# Redesigning a minibinder against phosphoglycolate phosphatase

The target is phosphoglycolate phosphatase from the Bacteroidota/Chlorobiota group; the chain shown may be one domain of it.

Target sequence: MRVLIEVPLLICDFDGTVARLHLDWRALKQRLARAAQGWGMVWDEGAGIDKNLRRLRIEKGGDAFKELCRLIAEEEAAAFDPASVHPVLYEVLRKRRSRPVGIVSSNTHAALSQIFNHSIWREITPYIVGKEDVWSGKPSPEGLLKVCHFFNIDPRNAIYVGDTELDQLAAFQAGITFVNIEQCI

Starting binder, 65 residues: GRDMTPEEARDFARRHASPPVAEAAFDRFLYLASRFGPPDPEEGVLILRFLISLEEERRRAAAGQ

The two are predicted to dock like this:
């Protein structure tokens, strides 16, 4: 815990790490599939949301991608429950004061921005890299490296806290120390 | 790009790891694919190699304690 408070740069995944978002994934996928069809793209039911969004971005452009991201963001922001905030990690974030904090997440930047406006966060104002901010999501190191570049901090002086092997692989490729949230509590 | 199939993932794991390691890596691959969507074959190989190495390290640590 003390290492996470004092490390020059702390980066966290959001869903499953900082808090938990309870979405109706089936309903959301159906809504996204219909929106994609409106742009002339057939949704691939065998692929996940992120894969389909990447195809949409490439085939139909940025406006289509942004529209579907707005639909996702509505559901993600509505799903936030302050009671789901991880109490140990929240205390770490609070004790960091003004020390650099980033979020790298497959959730939308728009939803995360809205979530971090909630009064529970008080002075906690992370630099957010969400779904809209990257070409490649985890396990690509792209998002992690964006945070390091923004703060001008060497990846060797950062820690990434997450909950899956995809988080760990992204950190490994970025040269960032990984901590699984289950191990830090 | 096409998605890596579960059969391709299992075959890769079995060619590159002992049976217990291959099965553990494949089970984790399926979980990650169900949660985040299946990767393309190139990314899938990268993920599988990483899962295998993690499991091998875990087993070495347990055996050599």
């Amino acid at each position: 815990m003390r290492v996470l408070i004092e490390v020059p740069l702390l980066i966290c995944d959001f869903d499953g790490t900082v808090a938990r978002l309870h979405l109706d994934w089936r309903a959301l996928k159906q809504r996204l599939a219909r929106a994609a069809q409106g742009w002339g793209m057939v949704w691939d039911e065998g692929a996940g949301i992120d894969k389909n969004l990447r195809r949409l971005r490439i085939e139909k452009g940025g406006d289509a991608f942004k529209e579907l991201c707005r639909l996702i963001a509505e559901e993600e922001a509505a799903a936030f429950d302050p009671a789901s905030v991880h109490p140990v990690l929240y205390e770490v974030l609070r004790k960091r004061r003004s020390r650099p904090v980033g979020i790298v997440s497959s959730n939308t930047h728009a939803a995360l921005s809205q979530i971090f406006n909630h009064s529970i966060w008080r002075e906690i104002t992370p630099y957010i890299v969400g779904k809209e901010d990257v070409w490649s999501g985890k396990p690509s190191p792209e998002g992690l490296l964006k945070v390091c570049h923004f703060f001008n901090i060497d990846p060797r002086n950062a820690i990434y806290v997450g909950d899956t092997e995809l988080d760990q692989l992204a950190a490994f490729q970025a040269g960032i120390t990984f901590v699984n949230i289950e191990q830090c509590i | 790009g096409r998605d890596m199939t579960p059969e391709e993932a299992r075959d890769f794991a079995r060619r590159h790891a002992s049976p217990p390691v291959a099965e553990a890596a494949f089970d984790r691959f399926l979980y990650l694919a169900s949660r985040f969507g299946p990767p393309d074959p190139e990314e899938g190989v990268l993920i599988l190699r990483f899962l295998i190495s993690l499991e091998e390290e875990r087993r070495r640590a347990a055996a050599g304690q």

All structures and binding outcomes on this page were computed; none was measured in the lab.

## 1. D to Q at position 40

The first variant made one swap in the starting design, D to Q at position 40. This binder residue sits in the loop between helices 2 and 3, where the acidic side chain made only slight contact with the target's K51.

Once Q40 was introduced, the binder was predicted to become neither tighter nor weaker, so the incumbent kept D40. Q40 had no steady contact with the target, and the binder's L32 no longer packed against the target's T164. Glutamine has no charge to offer a lysine, but the contact it replaced was so slight that little was probably at stake.

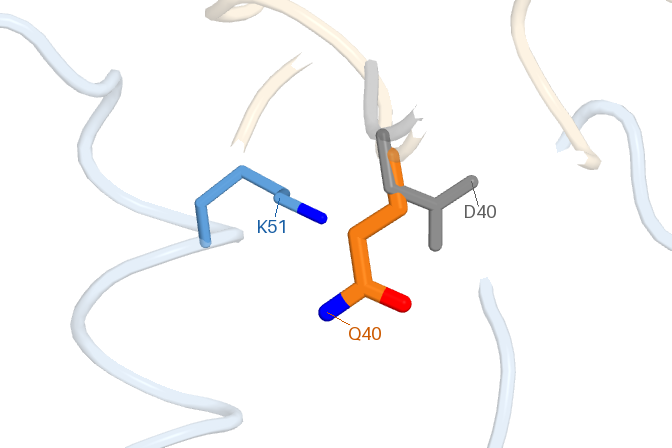
Close-up of D to Q at binder position 40, with the old side chain in gray, the new one in orange and the target's K51 in blue. Dashes in these pictures mark polar contacts in a single prediction; the description keeps to bonds found in a majority of the models.

## 2. G to M at position 1

The next swap was G to M at position 1, the first residue of the binder, in the loop leading to its first helix. Glycine has no side chain, and G1 had no steady contact with the target.

G to M at position 1, predicted call: better. M1 was carried forward into the incumbent. The new side chain packed against the target's R54. Methionine is long, flexible and greasy, so the likely gain is contact surface where the binder previously had none.

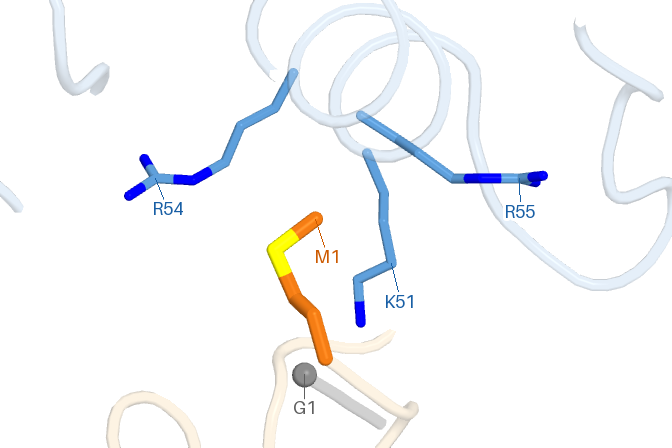
Close-up of G to M at binder position 1, with the target's K51, R54 and R55.

## 3. I to A at position 47

This variant changed I to A at position 47 in helix 3. I47 packed against the target's P139 and L166, putting a branched, greasy side chain between two nonpolar residues.

On this prediction, I to A at position 47 would make binding much weaker, and I47 stayed. The model no longer placed the binder with confidence, so there are no new contacts to interpret. Alanine keeps the nonpolar character but loses most of the bulk, which suggests that this spot needs a side chain large enough to fill it.

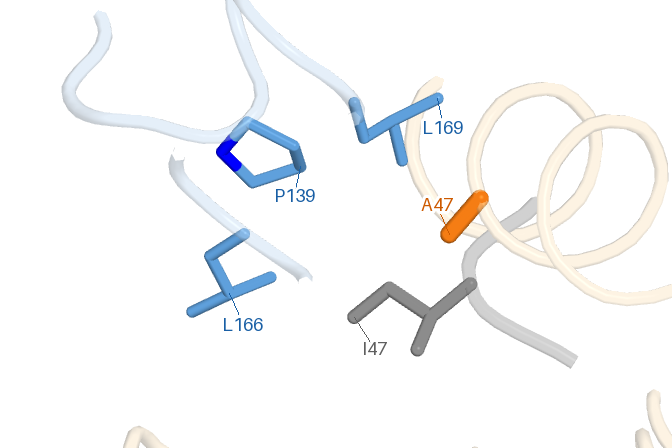
Close-up of I to A at binder position 47, with the target's P139, L166 and L169.

## 4. P to Q at position 38

Position 38 lies in the loop after helix 2. The swap was P to Q. In the incumbent, the backbone of P38, not its side chain, made a hydrogen bond to the target's K51.

So, the Q38 variant versus the incumbent: the variant was predicted to bind weaker, and P38 stayed. Q38 kept only a marginal contact with K51, and the hydrogen bond was gone. Proline stiffens a loop and glutamine does not, so a looser loop may be part of the cost.

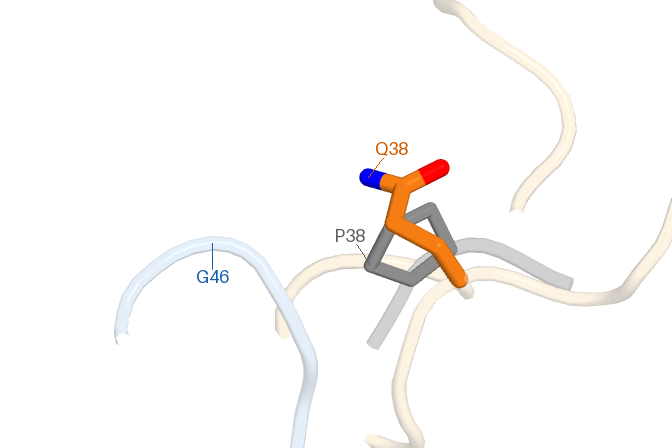
Close-up of P to Q at binder position 38, with the target's G46.

## 5. L to P at position 32

Here L became P at position 32, within helix 2. L32 packed against the target's T164 and L166, covering part of the interface with a greasy side chain.

Effect on predicted affinity, L to P at position 32: strongly detrimental. L32 stayed in the incumbent. No reliable placement of the variant on the target came out of the model. Proline is a well-known helix breaker, so the swap probably disturbed the helix itself as well as removing leucine's side chain.

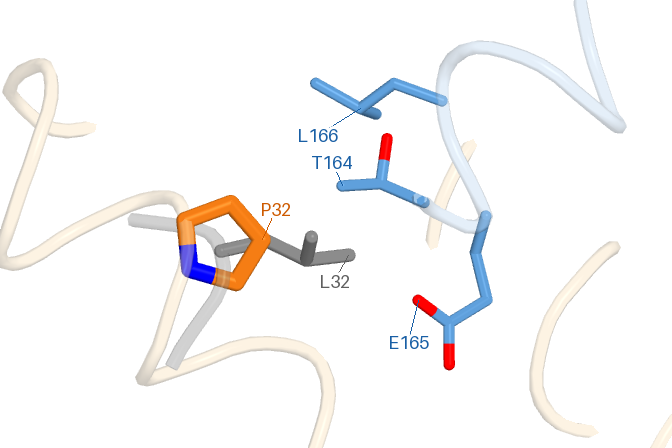
Close-up of L to P at binder position 32, with the variant laid onto the earlier design's pose and the target's T164, E165 and L166 shown.

## 6. F to Y at position 36

This swap, F to Y at position 36, fell near the end of helix 2. F36 packed its aromatic ring against the target's T164 and L166.

Once Y36 was introduced, the binder was predicted to become tighter, and the swap was carried forward. The ring still packed against T164 and L166, and the side chain now also made a hydrogen bond to T164. Tyrosine is essentially phenylalanine with a hydroxyl group added, so the likely benefit is a polar contact gained without giving up the greasy one.

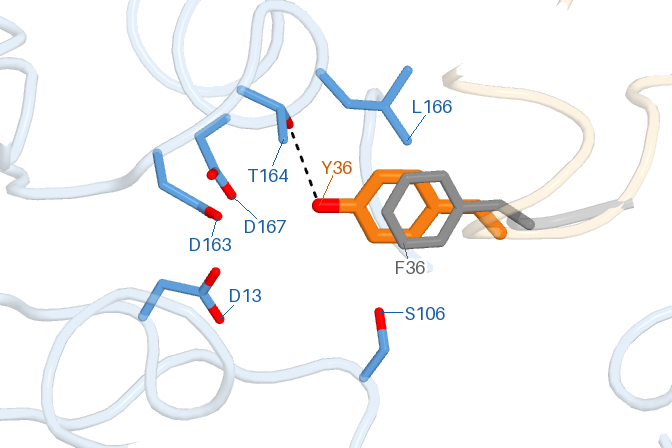
Close-up of F to Y at binder position 36, with the target's D13, S106, D163, T164, L166 and D167.

## 7. D to T at position 3

The variant replaced D with T at position 3, in the loop near the start of the binder. D3 formed a salt bridge with the target's K51, pairing opposite charges.

D to T at position 3, predicted call: better. T3 joined the incumbent. It packed against the target's A47 and K51. Nearby, the binder's E43 took up a salt bridge with K51, while P38 lost its backbone hydrogen bond to K51 and packed against A47 instead. The lysine's charge was therefore still answered, now from helix 3, which may be why losing the aspartate did no harm.

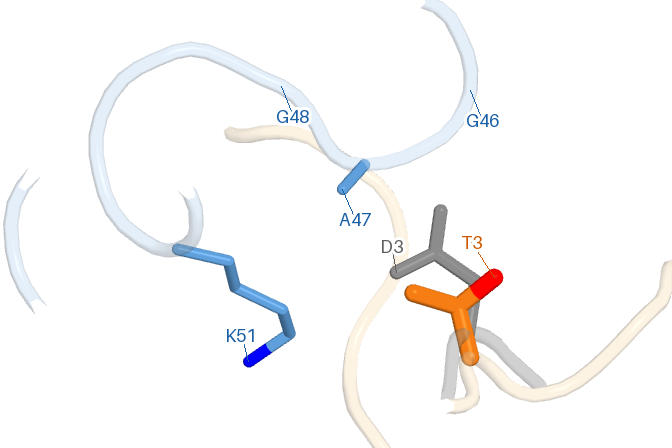
Close-up of D to T at binder position 3, with the target's G46, A47, G48 and K51.

## 8. E to A at position 43

Position 43 is in helix 3, and the swap was E to A. E43 now did two jobs in the incumbent: it held a salt bridge with the target's K51 and packed against the target's P139.

On this prediction, E to A at position 43 would make binding much weaker, so E43 stayed. A43 had no steady contact with the target, and the binder's M1 stopped packing against K51. Alanine has neither the charge to pair with a lysine nor the length to reach far, which fits the loss of both contacts.

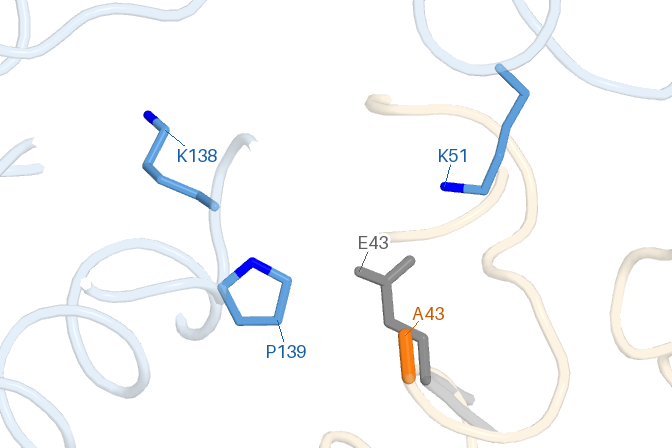
Close-up of E to A at binder position 43, with the target's K51, K138 and P139.

## 9. F to W at position 50

This variant put W in place of F at position 50 in helix 3. F50 packed against the target's Q168, L169 and F172, a largely greasy patch.

So, the W50 variant versus the incumbent: the variant was predicted to bind weaker, and F50 stayed. On paper W50 did more, keeping all three contacts, packing against the target's E165 and making a hydrogen bond to that residue's backbone. The contacts do not explain the result. One possibility is that tryptophan's extra size and polar group suit the patch less well than a plain phenyl ring.

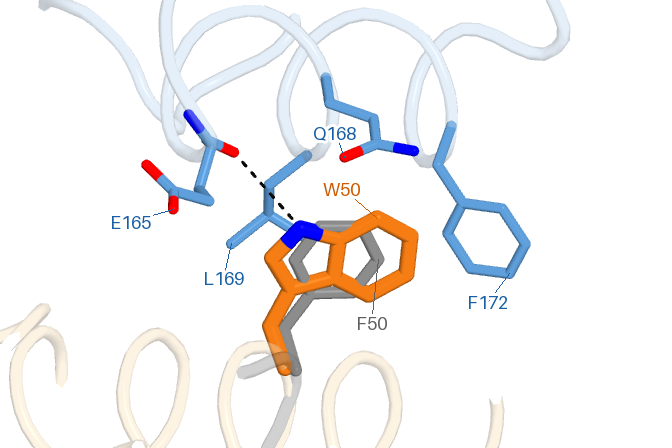
Close-up of F to W at binder position 50, with the target's E165, Q168, L169 and F172.

## 10. F to Y at position 50

The same position was changed again, this time from F to Y. The incumbent's F50 still packed against the target's Q168, L169 and F172.

Effect on predicted affinity, F to Y at position 50: strongly detrimental. F50 stayed. Y50 packed against the same three residues, so the contact pattern again gives no explanation. The added hydroxyl is the only chemical difference, and it found no hydrogen-bonding partner on the target. A polar group left unpaired beside greasy residues is a plausible cost.

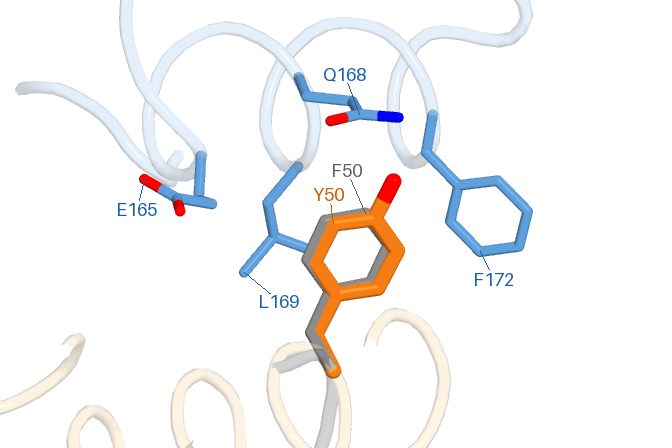
Close-up of F to Y at binder position 50, with the target's E165, Q168, L169 and F172.

## 11. L to Y at position 32

Back in helix 2, L was swapped for Y at position 32. L32 packed against the target's T164 and L166.

Once Y32 was introduced, the binder was predicted to become much weaker, and L32 stayed. Y32 kept both contacts, added packing against the target's E165 and made hydrogen bonds to that residue's side chain and backbone. Its neighbors paid for this: the binder's R35 lost its salt bridge with the target's D163 and its hydrogen bond to the backbone of D15, and Y36 lost its hydrogen bond to T164. The bulkier side chain probably disturbed an arrangement that leucine allowed.

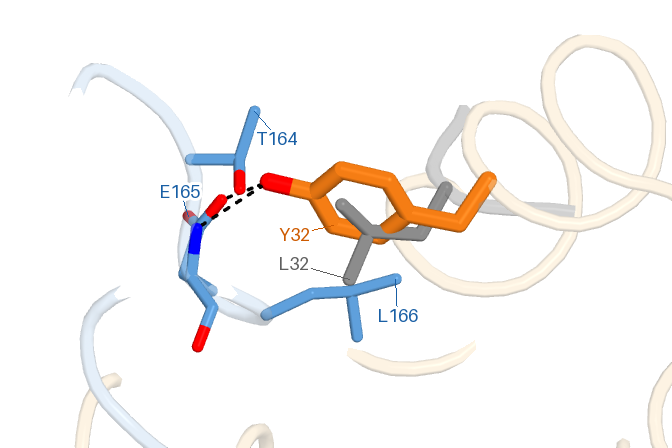
Close-up of L to Y at binder position 32, with the target's T164, E165 and L166.

## 12. Y to R at position 36

This swap replaced Y with R at position 36. Y36 made a hydrogen bond to the target's T164 and packed against T164 and L166.

Y to R at position 36, predicted call: worse. Y36 stayed. R36 packed only against L166. The binder's R35 lost its contacts with the target's D15 and D163, and T3 no longer packed against A47. Arginine is long and charged but has no aromatic ring, so it probably makes a poor substitute for a residue that combined ring packing with a polar contact.

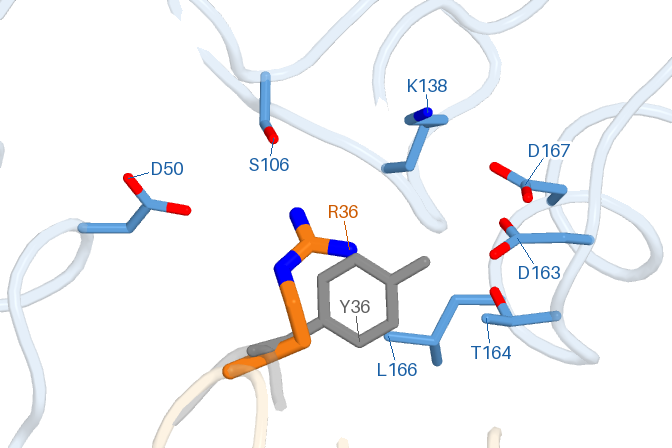
Close-up of Y to R at binder position 36, with the target's D50, S106, K138, D163, T164, L166 and D167.

## 13. L to R at position 54

Position 54 lies further along helix 3, and the swap was L to R. L54 packed against the target's E165 and Q168.

On this prediction, L to R at position 54 would make binding weaker, so L54 stayed. R54 in the binder had only a faint contact with Q168. Although an arginine could in principle pair with the acidic E165, no such salt bridge appeared. The likely cost is leucine's packing, lost with no charge pairing in return.

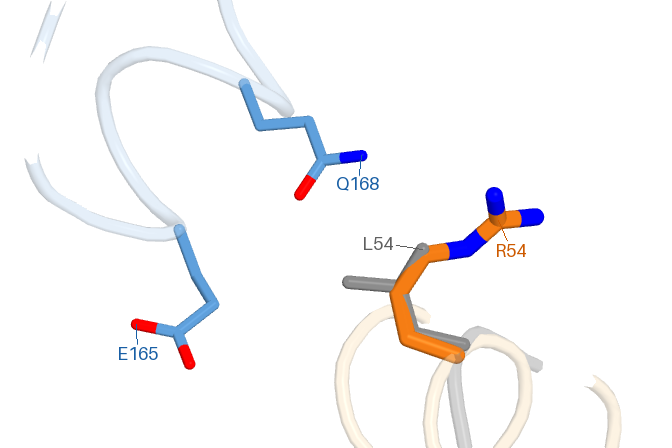
Close-up of L to R at binder position 54, with the target's E165 and Q168.

## 14. E to M at position 43

Position 43 was tried again, now as E to M. E43 held its salt bridge with the target's K51 and packed against P139.

So, the M43 variant versus the incumbent: the variant was predicted to bind much weaker, and E43 stayed. M43 still packed against P139, and the binder's D40 formed a salt bridge with K51. Neither made up for the swap. Methionine offers length and grease but no charge, which suggests that the acid at position 43 itself matters.

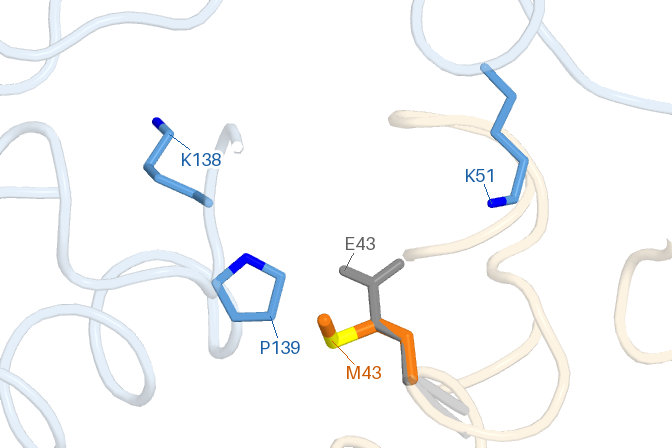
Close-up of E to M at binder position 43, with the target's K51, K138 and P139.

## 15. L to R at position 32

This variant changed L to R at position 32. L32 still packed against the target's T164 and L166 in the incumbent.

Effect on predicted affinity, L to R at position 32: strongly detrimental. L32 stayed. The model gave no trustworthy placement, so the new side chain's contacts cannot be read. A long, charged residue is a poor chemical match for a spot where leucine packed against L166, and that mismatch is the likeliest cause.

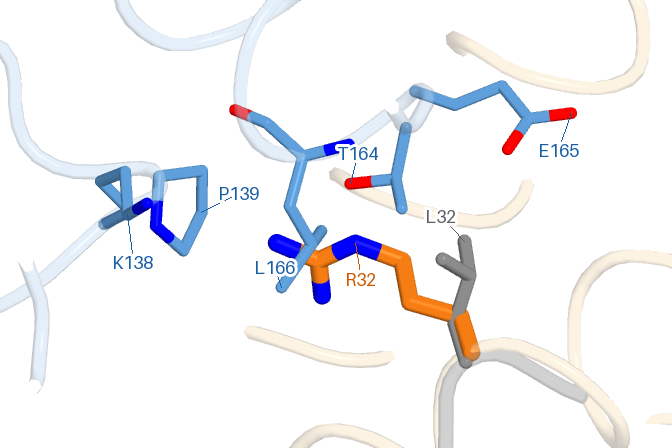
Close-up of L to R at binder position 32, with the variant laid onto the earlier design's pose and the target's K138, P139, T164, E165 and L166 shown.

## 16. P to S at position 38

The loop position 38 was changed from P to S. Since T3 had entered the incumbent, P38 had packed against the target's A47.

Once S38 was introduced, the binder was predicted to become much weaker, and P38 stayed. S38 made two hydrogen bonds to the backbone of the target's G46, one from its own backbone and one from its side chain, but no longer packed against A47. Serine is smaller and more flexible than proline, so lost packing and a looser loop may have outweighed the new bonds.

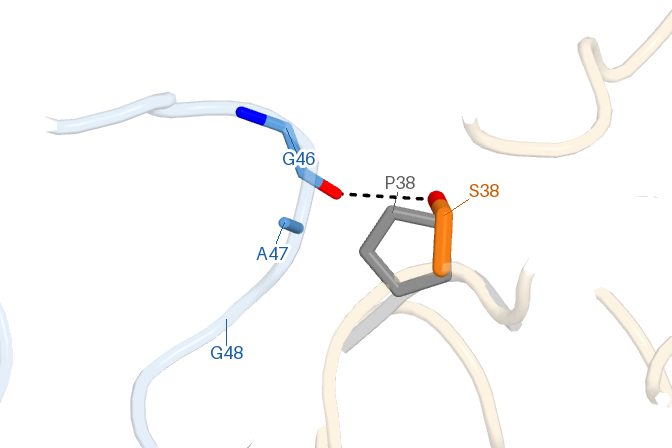
Close-up of P to S at binder position 38, with the target's G46, A47 and G48.

## The final design

The overall best was the incumbent carrying M1, T3 and Y36, predicted to bind far better than the starting design. Its modelled interface was confident. M1 there packed against the target's D44, A47, K51, N52 and R55, a wider reach than when it was first introduced.

Final binder: MRTMTPEEARDFARRHASPPVAEAAFDRFLYLASRYGPPDPEEGVLILRFLISLEEERRRAAAGQ

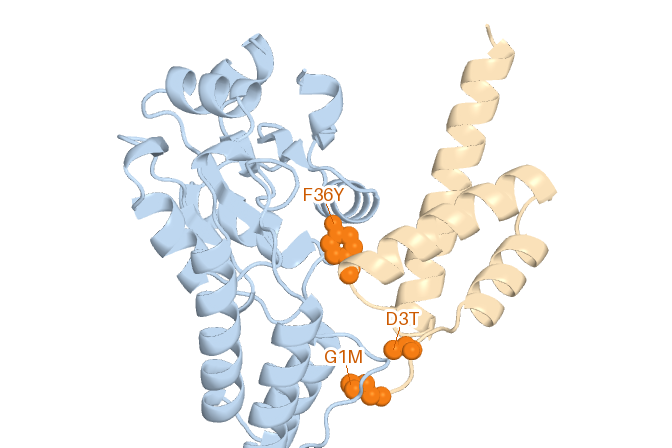
The whole final complex, with the target in pale blue, the binder in pale orange and the side chains that differ from the start shown as orange spheres.

## What this target wants from a binder

The predictions favor a greasy core flanked by well-placed charges. In the core, binder positions 32, 47 and 54 favored leucine, isoleucine and leucine against the target's T164, L166, P139, E165 and Q168. Shrinking I47, or putting a charge at 32 or 54, was predicted to cost binding. Position 50 favored plain phenylalanine against L169 and F172; even its close aromatic relatives did worse, for reasons the contacts leave open.

Position 36 favored an aromatic ring with a hydroxyl, which can pack on L166 and hydrogen-bond to T164. Position 43 favored glutamate, since neither alanine nor methionine could replace its pairing with K51. At the edge, position 1 favored a long, greasy side chain over none, position 3 favored threonine over aspartate once E43 could engage K51, and position 38 favored proline over either polar residue tried.

R28 and R35 paired with the target's E165 and D163, while L46 and L51 packed on L169 and E165. None of these four was varied, so their importance is inferred from contacts alone.

The predictions advise against proline within helix 2, bulk that disturbs R35, and trading a good packing residue for extra hydrogen bonds. Y32, W50 and S38 all gained such bonds and were still predicted to bind weaker. A longer list of contacts was not a reliable sign of a better design.